Side-chain swaps in an antibody Fv against a DUF3788 protein

A phenylalanine, carried on a loop between a proline and a glycine, was the most distinctive residue at this site on a DUF3788 domain-containing protein from Bacillota. Strands nearby supplied tyrosines, a tryptophan and several charged side chains.

Target sequence: MFERMLDKSRKPDEAEIREYIGEDSYKRLCQFESILSEQYQLSKELRFPFGNHYGWGYKLSHKSIHLCYAFFEKGAFTITVQIGDRQVPKAEQIIAEMSPKARELWANRYPCGDIGGWIHYRVLEDEELAEVISFVNAKRAPK

Starting Fv: VH: QITLKESGPTLVKPTQTLTLTCTFSGFSISSPGFVGSWIRQPPGKALEWLALIFHNDDKENNPSLKSRLTVTKDTSKNQVVLTMTNMDPVDTATYYCARVGPLGLLDWWGQGTLVTVSS VL: DIQMTQSPSSLSTSVGDRVTITCRASQGIEDMLAWYQQKPGKAPKLLIYEANTLTSGVASRFSGSGSGTDFTFTISSLQPEDVATYFCQQSYDDPLTFGQGTKLEIK

The two are predicted to dock like this:
């Protein structure tokens, strides 16, 4: 369930991504991109970043500065974002008002540095977009 | 705080099997998303990736060494174990364990253990 | 396998100098390159990932650039604590492979 696109030799086009993640997830992904494009000088690149372990996704950057990855899954997508030690105070400010799902993901973050971590937020509902965008904003404040 | 420590023999004879253990402290190897790795560095040479092991016991070995390597976990001891058969003097190296973070980043390393293979 | 070739193999320079180390991949790896610092007797430490992104807690004097096959690591003003061996690593394809390292010393 939620299988990643793990065939590096088969680079997906937009139609294949749409069909794989499903229509509702595709609309959410487009909305996510649109909101980030308003907040940042967004660039989007199709990547297969860690050998055969993560699968196809979009690398999303502000100019050349990495913001997050959006990994394609059967019926969904997952936003992967690193929150560094300096960004933890901002992340903890926003967490208090977030859903139990977001608080669980933060509490169980994959450690980096002393107190930071990686968040892997699988987006399944329209309401979740605001939370995952808030994690991206904690990594780098929008202009 | 996360620490990793390699343990095992420092001297091995040719043809013997090497077994190295990596003990994790401050992090559970049963945690979802855990990826452990073994890497070695021959004296004066580049690091060489040996193996990956995932929290769900999926494994991946370096193809050039695939038939010689076995990597396992003992979750009750919070340990990752490397076994390498038919050791040869060219396998003399410092052996490291590491935790692999997102995007293939080796973000936490043990201090390493030098294994010498000689008669 | 993707071969990673670093240059120079060693470098001796003065505190405050600009240091440049290069890494070349035997095929295109996009930006999937990391830089590590290994101090004598210590385990490697990740400094930079995806060619140019500093890891949390890494000093701003460190930087990386490049894509495709040619990559550069720079220390803008060398400090005494930067004495180490530096090496690159690609994560584009398995097996993961590393440069042979550049030993940096202060004269």
């Amino acid at each position: 369930m939620f299988e990643r696109m793990l065939d590096k030799s088969r680079k997906p086009d937009e139609a294949e991504i749409r069909e794989y993640i499903g229509e509702d997830s595709y609309k959410r992904l487009c909305q996510f991109e649109s909101i980030l494009s308003e907040q940042y000088q967004l660039s989007k690149e199709l990547r297969f970043p860690f050998g055969n372990h993560y699968g196809w996704g979009y690398k999303l950057s502000h100019k050349s500065i990495h913001l997050c990855y959006a990994f394609f899954e059967k019926g969904a997508f997952t936003i992967t974002v690193q929150i560094g030690d300096r960004q933890v105070p901002k992340a903890e400010q926003i967490i208090a008002e977030m859903s139990p799902k977001a608080r669980e993901l933060w509490a169980n973050r994959y450690p980096c540095g002393d107190i930071g971590g990686w968040i892997h937020y699988r987006v399944l509902e329209d309401e979740e977009l605001a939370e995952v965008i808030s994690f991206v904003n904690a990594k780098r404040a929008p202009k | 705080q996360i620490t990793l420590k390699e343990s095992g023999p420092t001297l091995v004879k040719p043809t013997q099997t090497l077994t190295l253990t990596c003990t994790f402290s401050g992090f559970s190897i049963s945690s979802p998303g855990f990826v452990g790795s073994w890497i070695r560095q021959p004296p004066g040479k580049a690091l060489e990736w040996l193996a990956l092991i995932f929290h769900n016991d999926d494994k991946e070995n370096n193809p050039s060494l695939k038939s010689r390597l076995t990597v396992t976990k003992d979750t009750s001891k919070n340990q990752v174990v490397l076994t390498m058969t038919n050791m040869d003097p060219v396998d003399t190296a410092t052996y490291y364990c590491a935790r692999v973070g997102p995007l293939g980043l080796l973000d936490w390393w043990g201090q390493g253990t030098l294994v010498t293979v000689s008669s | 396998d993707i071969q990673m070739t670093q240059s120079p193999s060693s470098l001796s320079t003065s505190v405050g100098d600009r240091v440049t180390i290069t890494c070349r991949a035997s095929q295109g790896i996009e930006d999937m390159l990391a830089w590590y610092q290994q101090k004598p007797g210590k385990a490697p430490k990740l400094l930079i990932y995806e060619a140019n992104t500093l890891t949390s807690g890494v000093a701003s004097r460190f930087s990386g650039s490049g894509s495709g096959t040619d990559f550069t690591f720079t220390i803008s003003s060398l400090q005494p604590e930067d004495v180490a061996t530096y090496f690159c690593q690609q994560s584009y394809d398995d097996p993961l492979t590393f440069g042979q390292g550049t030993k940096l010393e202060i004269k």

All structures were predicted, and the rankings were calculated from their interfaces, so neither reflects a measurement. Numbering runs sequentially along each chain. Binder residues carry the prefix VH or VL, and all others belong to the target. Each step was compared with the parent sequence, the best design up to that point.

The first step combined VH P102Q + VL S91R. VH Pro102, in CDR-H3, had nestled among Tyr54, Tyr110, Trp118 and His120, while VL Ser91, in CDR-L3, had grazed Pro49 and Phe50. The variant ranked lower and was dropped. It gave no reliable binding geometry, so a poor fit of glutamine among the rings, or crowding by arginine, remained conjecture.

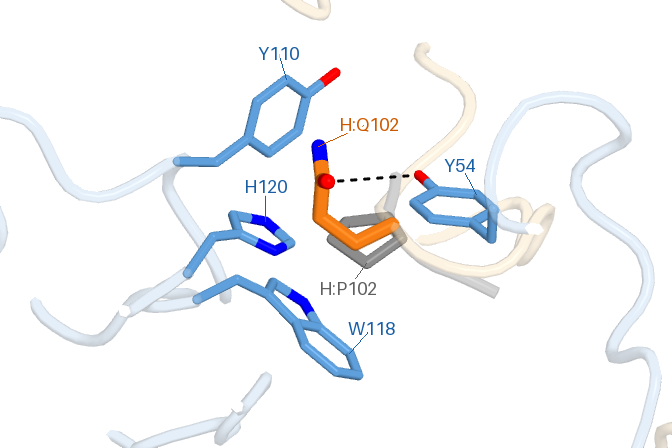
VH P102Q beside Tyr54, Tyr110, Trp118 and His120, with the old side chain gray, the new one orange and target residues blue. In every panel, a dashed line is a polar contact in that particular model; the text goes by what most predictions agree on, which may be fewer bonds.

The next swap, VH G33H, replaced a CDR-H1 glycine that had only brushed Tyr110. This design ranked higher and became the parent sequence. The histidine hydrogen-bonded to Tyr54 and lay against Tyr110 and His120, while VH Trp108 gained contacts with Pro111, Cys112 and Gly113. A flat, polar ring probably suited this aromatic patch because it offered both packing and a hydrogen bond.

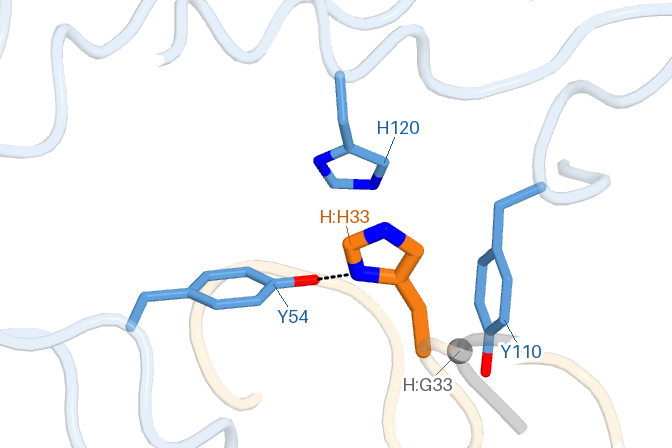
VH G33H with Tyr54, Tyr110 and His120.

In VH D58N + VL S91D, the original CDR-H2 aspartate had rested on His53, and the serine had shared a backbone hydrogen bond with Phe50. The pair ranked far lower and yielded no dependable model of the complex. Both charged replacements of VL Ser91 had now accompanied that result, suggesting little tolerance for charge there, although neither was tested alone.

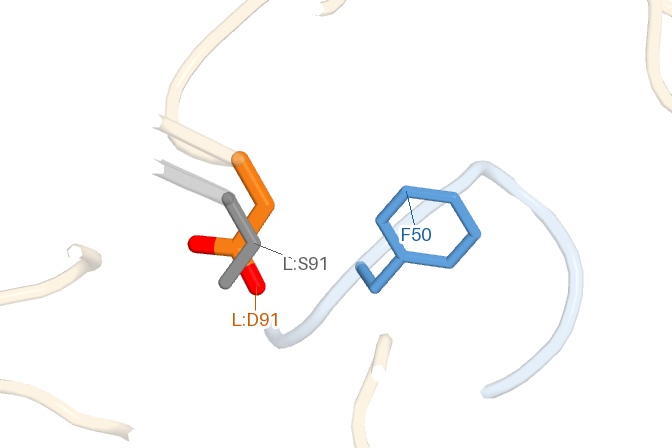
VL S91D next to Phe50.

VH S31I + VL L96P altered a CDR-H1 serine at the edge of Tyr110 and a CDR-L3 leucine lying on Phe50. It ranked lower, and the parent sequence stood. Isoleucine packed against Tyr110 and proline still met Phe50, but VH Trp108 lost Pro111 and Cys112, and VL Glu30 stopped packing against Arg47. Proline restricts the backbone and may have shifted the fit, though either swap could have been responsible.

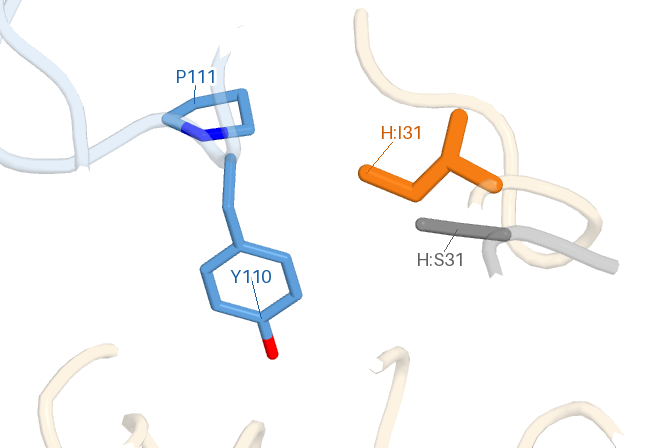
VH S31I near Tyr110 and Pro111.

Two CDR-H3 swaps followed, VH L103Q + VH W108F. The leucine had contacted Pro49, Tyr69, Phe71 and Trp118, with its backbone bonded to Asn52, and the tryptophan had covered Pro111 through Gly113. The result ranked far lower and was discarded. Glutamine retained only Tyr69 and Trp118, and phenylalanine no longer reached Gly113. Reduced hydrophobic packing at one or both positions was the likely cost.

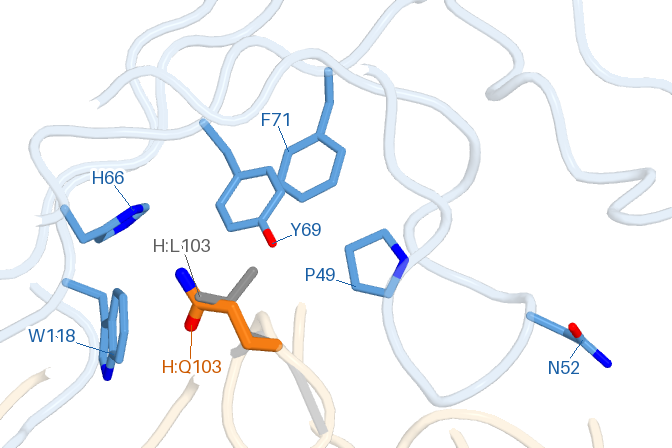
VH L103Q among Pro49, Asn52, His66, Tyr69, Phe71 and Trp118.

VH S31N + VH L105E changed two residues in marginal contact, the serine with Tyr110 and the CDR-H3 leucine with Trp118. The combination ranked higher, and both swaps entered the parent sequence. Asparagine settled against Tyr110, whereas glutamate stayed peripheral. VL Glu50 traded packing against Tyr69 for His66, and VL Met32 lost Arg47 and Phe48. Since isoleucine had also reached Tyr110 in a lower-ranked design, the contacts gave no clear explanation.

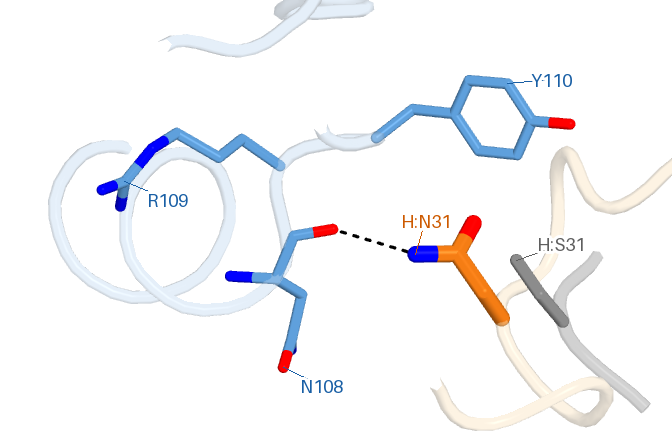
VH S31N alongside Asn108, Arg109 and Tyr110.

The single swap VL E50L removed a CDR-L2 glutamate that had formed a salt bridge with Lys59 and a hydrogen bond with His66. It ranked far lower, so the glutamate stayed. Leucine still touched His66 but could make neither polar interaction, which implied that predicted binding here depended on the carboxylate more than on bulk.

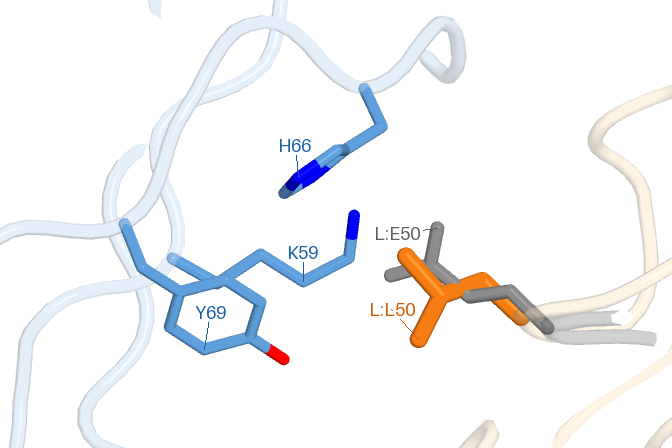
VL E50L with Lys59, His66 and Tyr69.

Before the step VH G104I + VL S56H, the CDR-H3 glycine had scarcely met Phe50, and the CDR-L2 serine had leaned on Asp85. This variant ranked far lower than the parent sequence. Isoleucine and VL Asp94 both gained contact with Phe50, and histidine hydrogen-bonded to Asp85. However, VH Val100 lost Phe50 and VL Glu50 lost His66, so the new contacts may have displaced more useful ones.

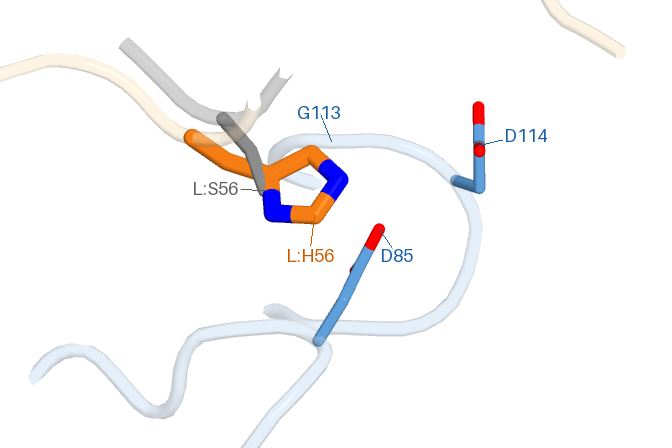
VL S56H near Asp85, Gly113 and Asp114.

VL Y92L replaced a CDR-L3 tyrosine that had engaged Lys8 through packing and a backbone hydrogen bond. The ranking was essentially unchanged, and the tyrosine was retained. Leucine preserved both interactions and added a backbone bond to Gly51, suggesting that the aromatic ring was dispensable.

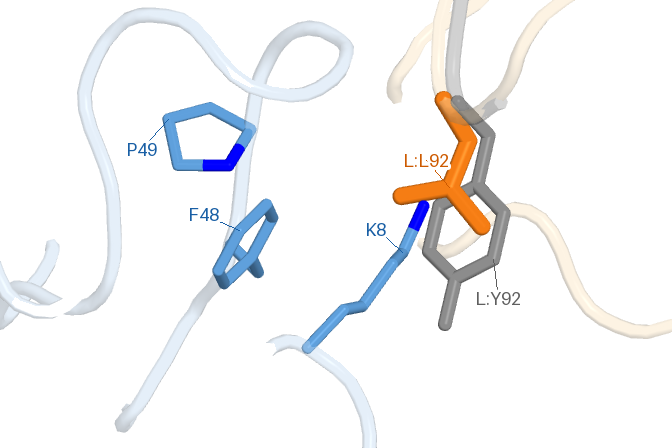
VL Y92L beside Lys8, Phe48 and Pro49.

Next came VL E30D + VL D94F. The CDR-L1 glutamate had packed against Arg47 and formed a salt bridge with it, while the CDR-L3 aspartate had lacked a consistent partner. Together the swaps ranked higher and were carried forward. VL Asp30 still touched Arg47 but lost the salt bridge, and VL Phe94 lay against Phe50. VH Val35 also gained Phe50, VH Phe54 reached Asn52, and VH His33 recovered its hydrogen bond to Tyr54. Fuller enclosure of Phe50 was a plausible cause, although neither swap was isolated.

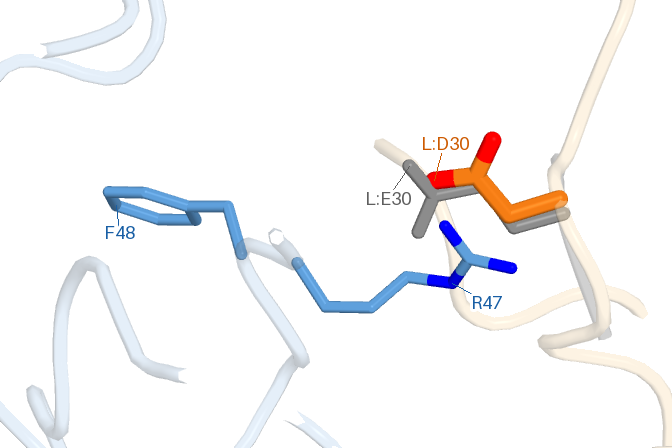
VL E30D with Arg47 and Phe48.

VH V35I + VH G104E acted on the same target loop, where the CDR-H1 valine had contacted Phe50 and Asn52 and the glycine had skimmed Phe50. A far lower ranking left the parent sequence in place. Glutamate now pressed on Phe50, isoleucine only grazed Tyr110, and VL Glu50 lost its packing with Lys59 and its bond to His66. Added bulk or charge beside the phenyl ring may have disturbed the fit.

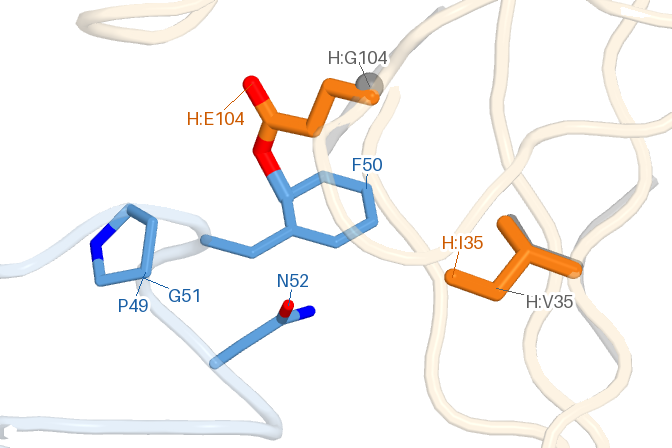
VH V35I + VH G104E around Pro49, Phe50, Gly51 and Asn52.

VH G104S + VL F94Y made smaller changes to two neighbours of Phe50, the glycine at its edge and the phenylalanine packed against it. The pair ranked far lower and was set aside. Both new residues contacted Phe50, and serine bonded to its backbone, yet VL Glu50 lost its bond to His66 and VL Ser56 its packing with Asp85. All three replacements of VH Gly104 had accompanied a large drop and loss of that His66 bond. The loop may have needed glycine's small size or backbone freedom, though each test included another swap.

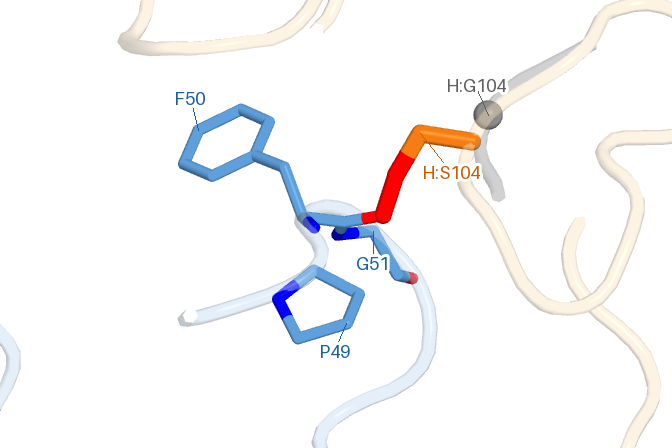
VH G104S beside Pro49, Phe50 and Gly51.

Another CDR-H3 glycine, lightly touching Phe50 and Tyr110, was exchanged in VH G101Y. This swap ranked lower and was not kept. Tyrosine reached Cys112 and some contacts formed elsewhere, but VH Asn31 lost Tyr110, VH Val35 lost Phe50, and VH His33 no longer bonded to Tyr54. Accommodating the ring apparently unsettled CDR-H1.

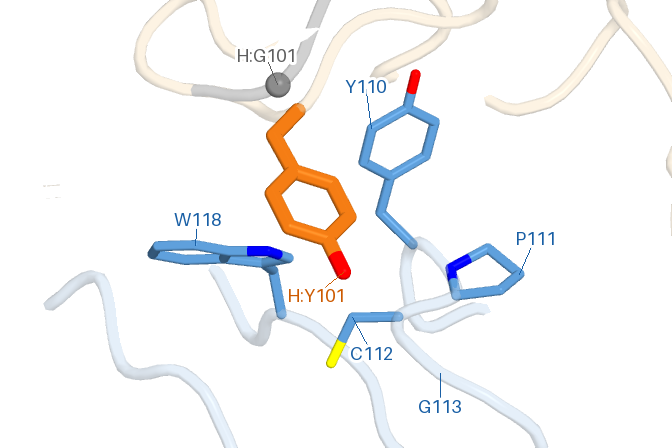
VH G101Y with Tyr110, Pro111, Cys112, Gly113 and Trp118.

VH R99T shortened a CDR-H3 arginine that had lain along Tyr110 and hydrogen-bonded to both that residue and the Pro111 backbone. Against the parent sequence it ranked lower. Threonine hardly reached Tyr110, and VH Asn31, VH Val35 and VH Phe54 each lost packing. Its side chain was probably too short to replace those bonds.

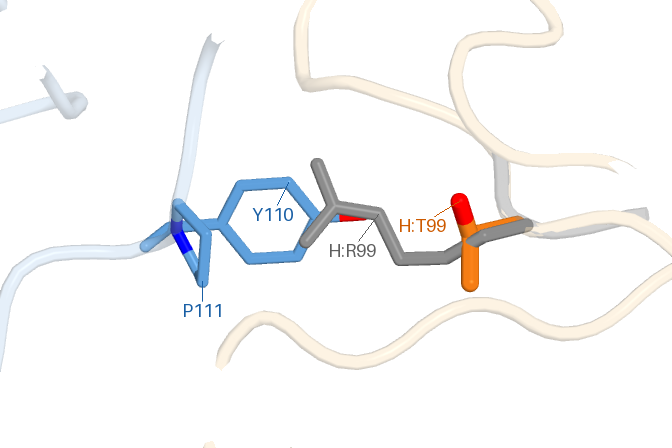
VH R99T next to Tyr110 and Pro111.

The best design therefore carried VH S31N + VH G33H + VH L105E + VL E30D + VL D94F. It ranked far higher than the start, and its interface was predicted with confidence.

Its sequence was: VH: QITLKESGPTLVKPTQTLTLTCTFSGFSISNPHFVGSWIRQPPGKALEWLALIFHNDDKENNPSLKSRLTVTKDTSKNQVVLTMTNMDPVDTATYYCARVGPLGELDWWGQGTLVTVSS VL: DIQMTQSPSSLSTSVGDRVTITCRASQGIDDMLAWYQQKPGKAPKLLIYEANTLTSGVASRFSGSGSGTDFTFTISSLQPEDVATYFCQQSYDFPLTFGQGTKLEIK

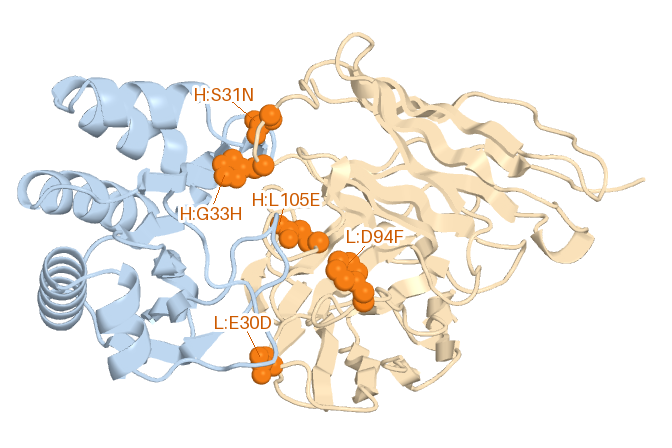
The whole final complex, with the target pale blue, the binder pale orange and side chains that differ from the start as orange spheres.

The predictions favored a binder that surrounded Phe50 with nonpolar side chains, here VH Val35, VH Val100, VL Phe94 and VL Leu96. Around Tyr54, Tyr110 and Trp118, they favored a polar ring at VH His33, long hydrogen-bonding reach at VH Arg99, and hydrophobic packing from VH Pro102 and VH Leu103, with VH Trp108 covering Pro111 through Gly113. Lys59 and His66 were better matched by an acid at VL Glu50 than by leucine, whereas VL Tyr92 tolerated an aliphatic replacement.

The changes to avoid were enlarging VH Gly101 or VH Gly104, placing charge at VL Ser91, and putting glutamine in the hydrophobic tip of CDR-H3. Single swaps supported the preferences for VH His33, VH Arg99, VH Gly101 and VL Glu50, while the others rested on paired swaps or modelled contacts and were less certain.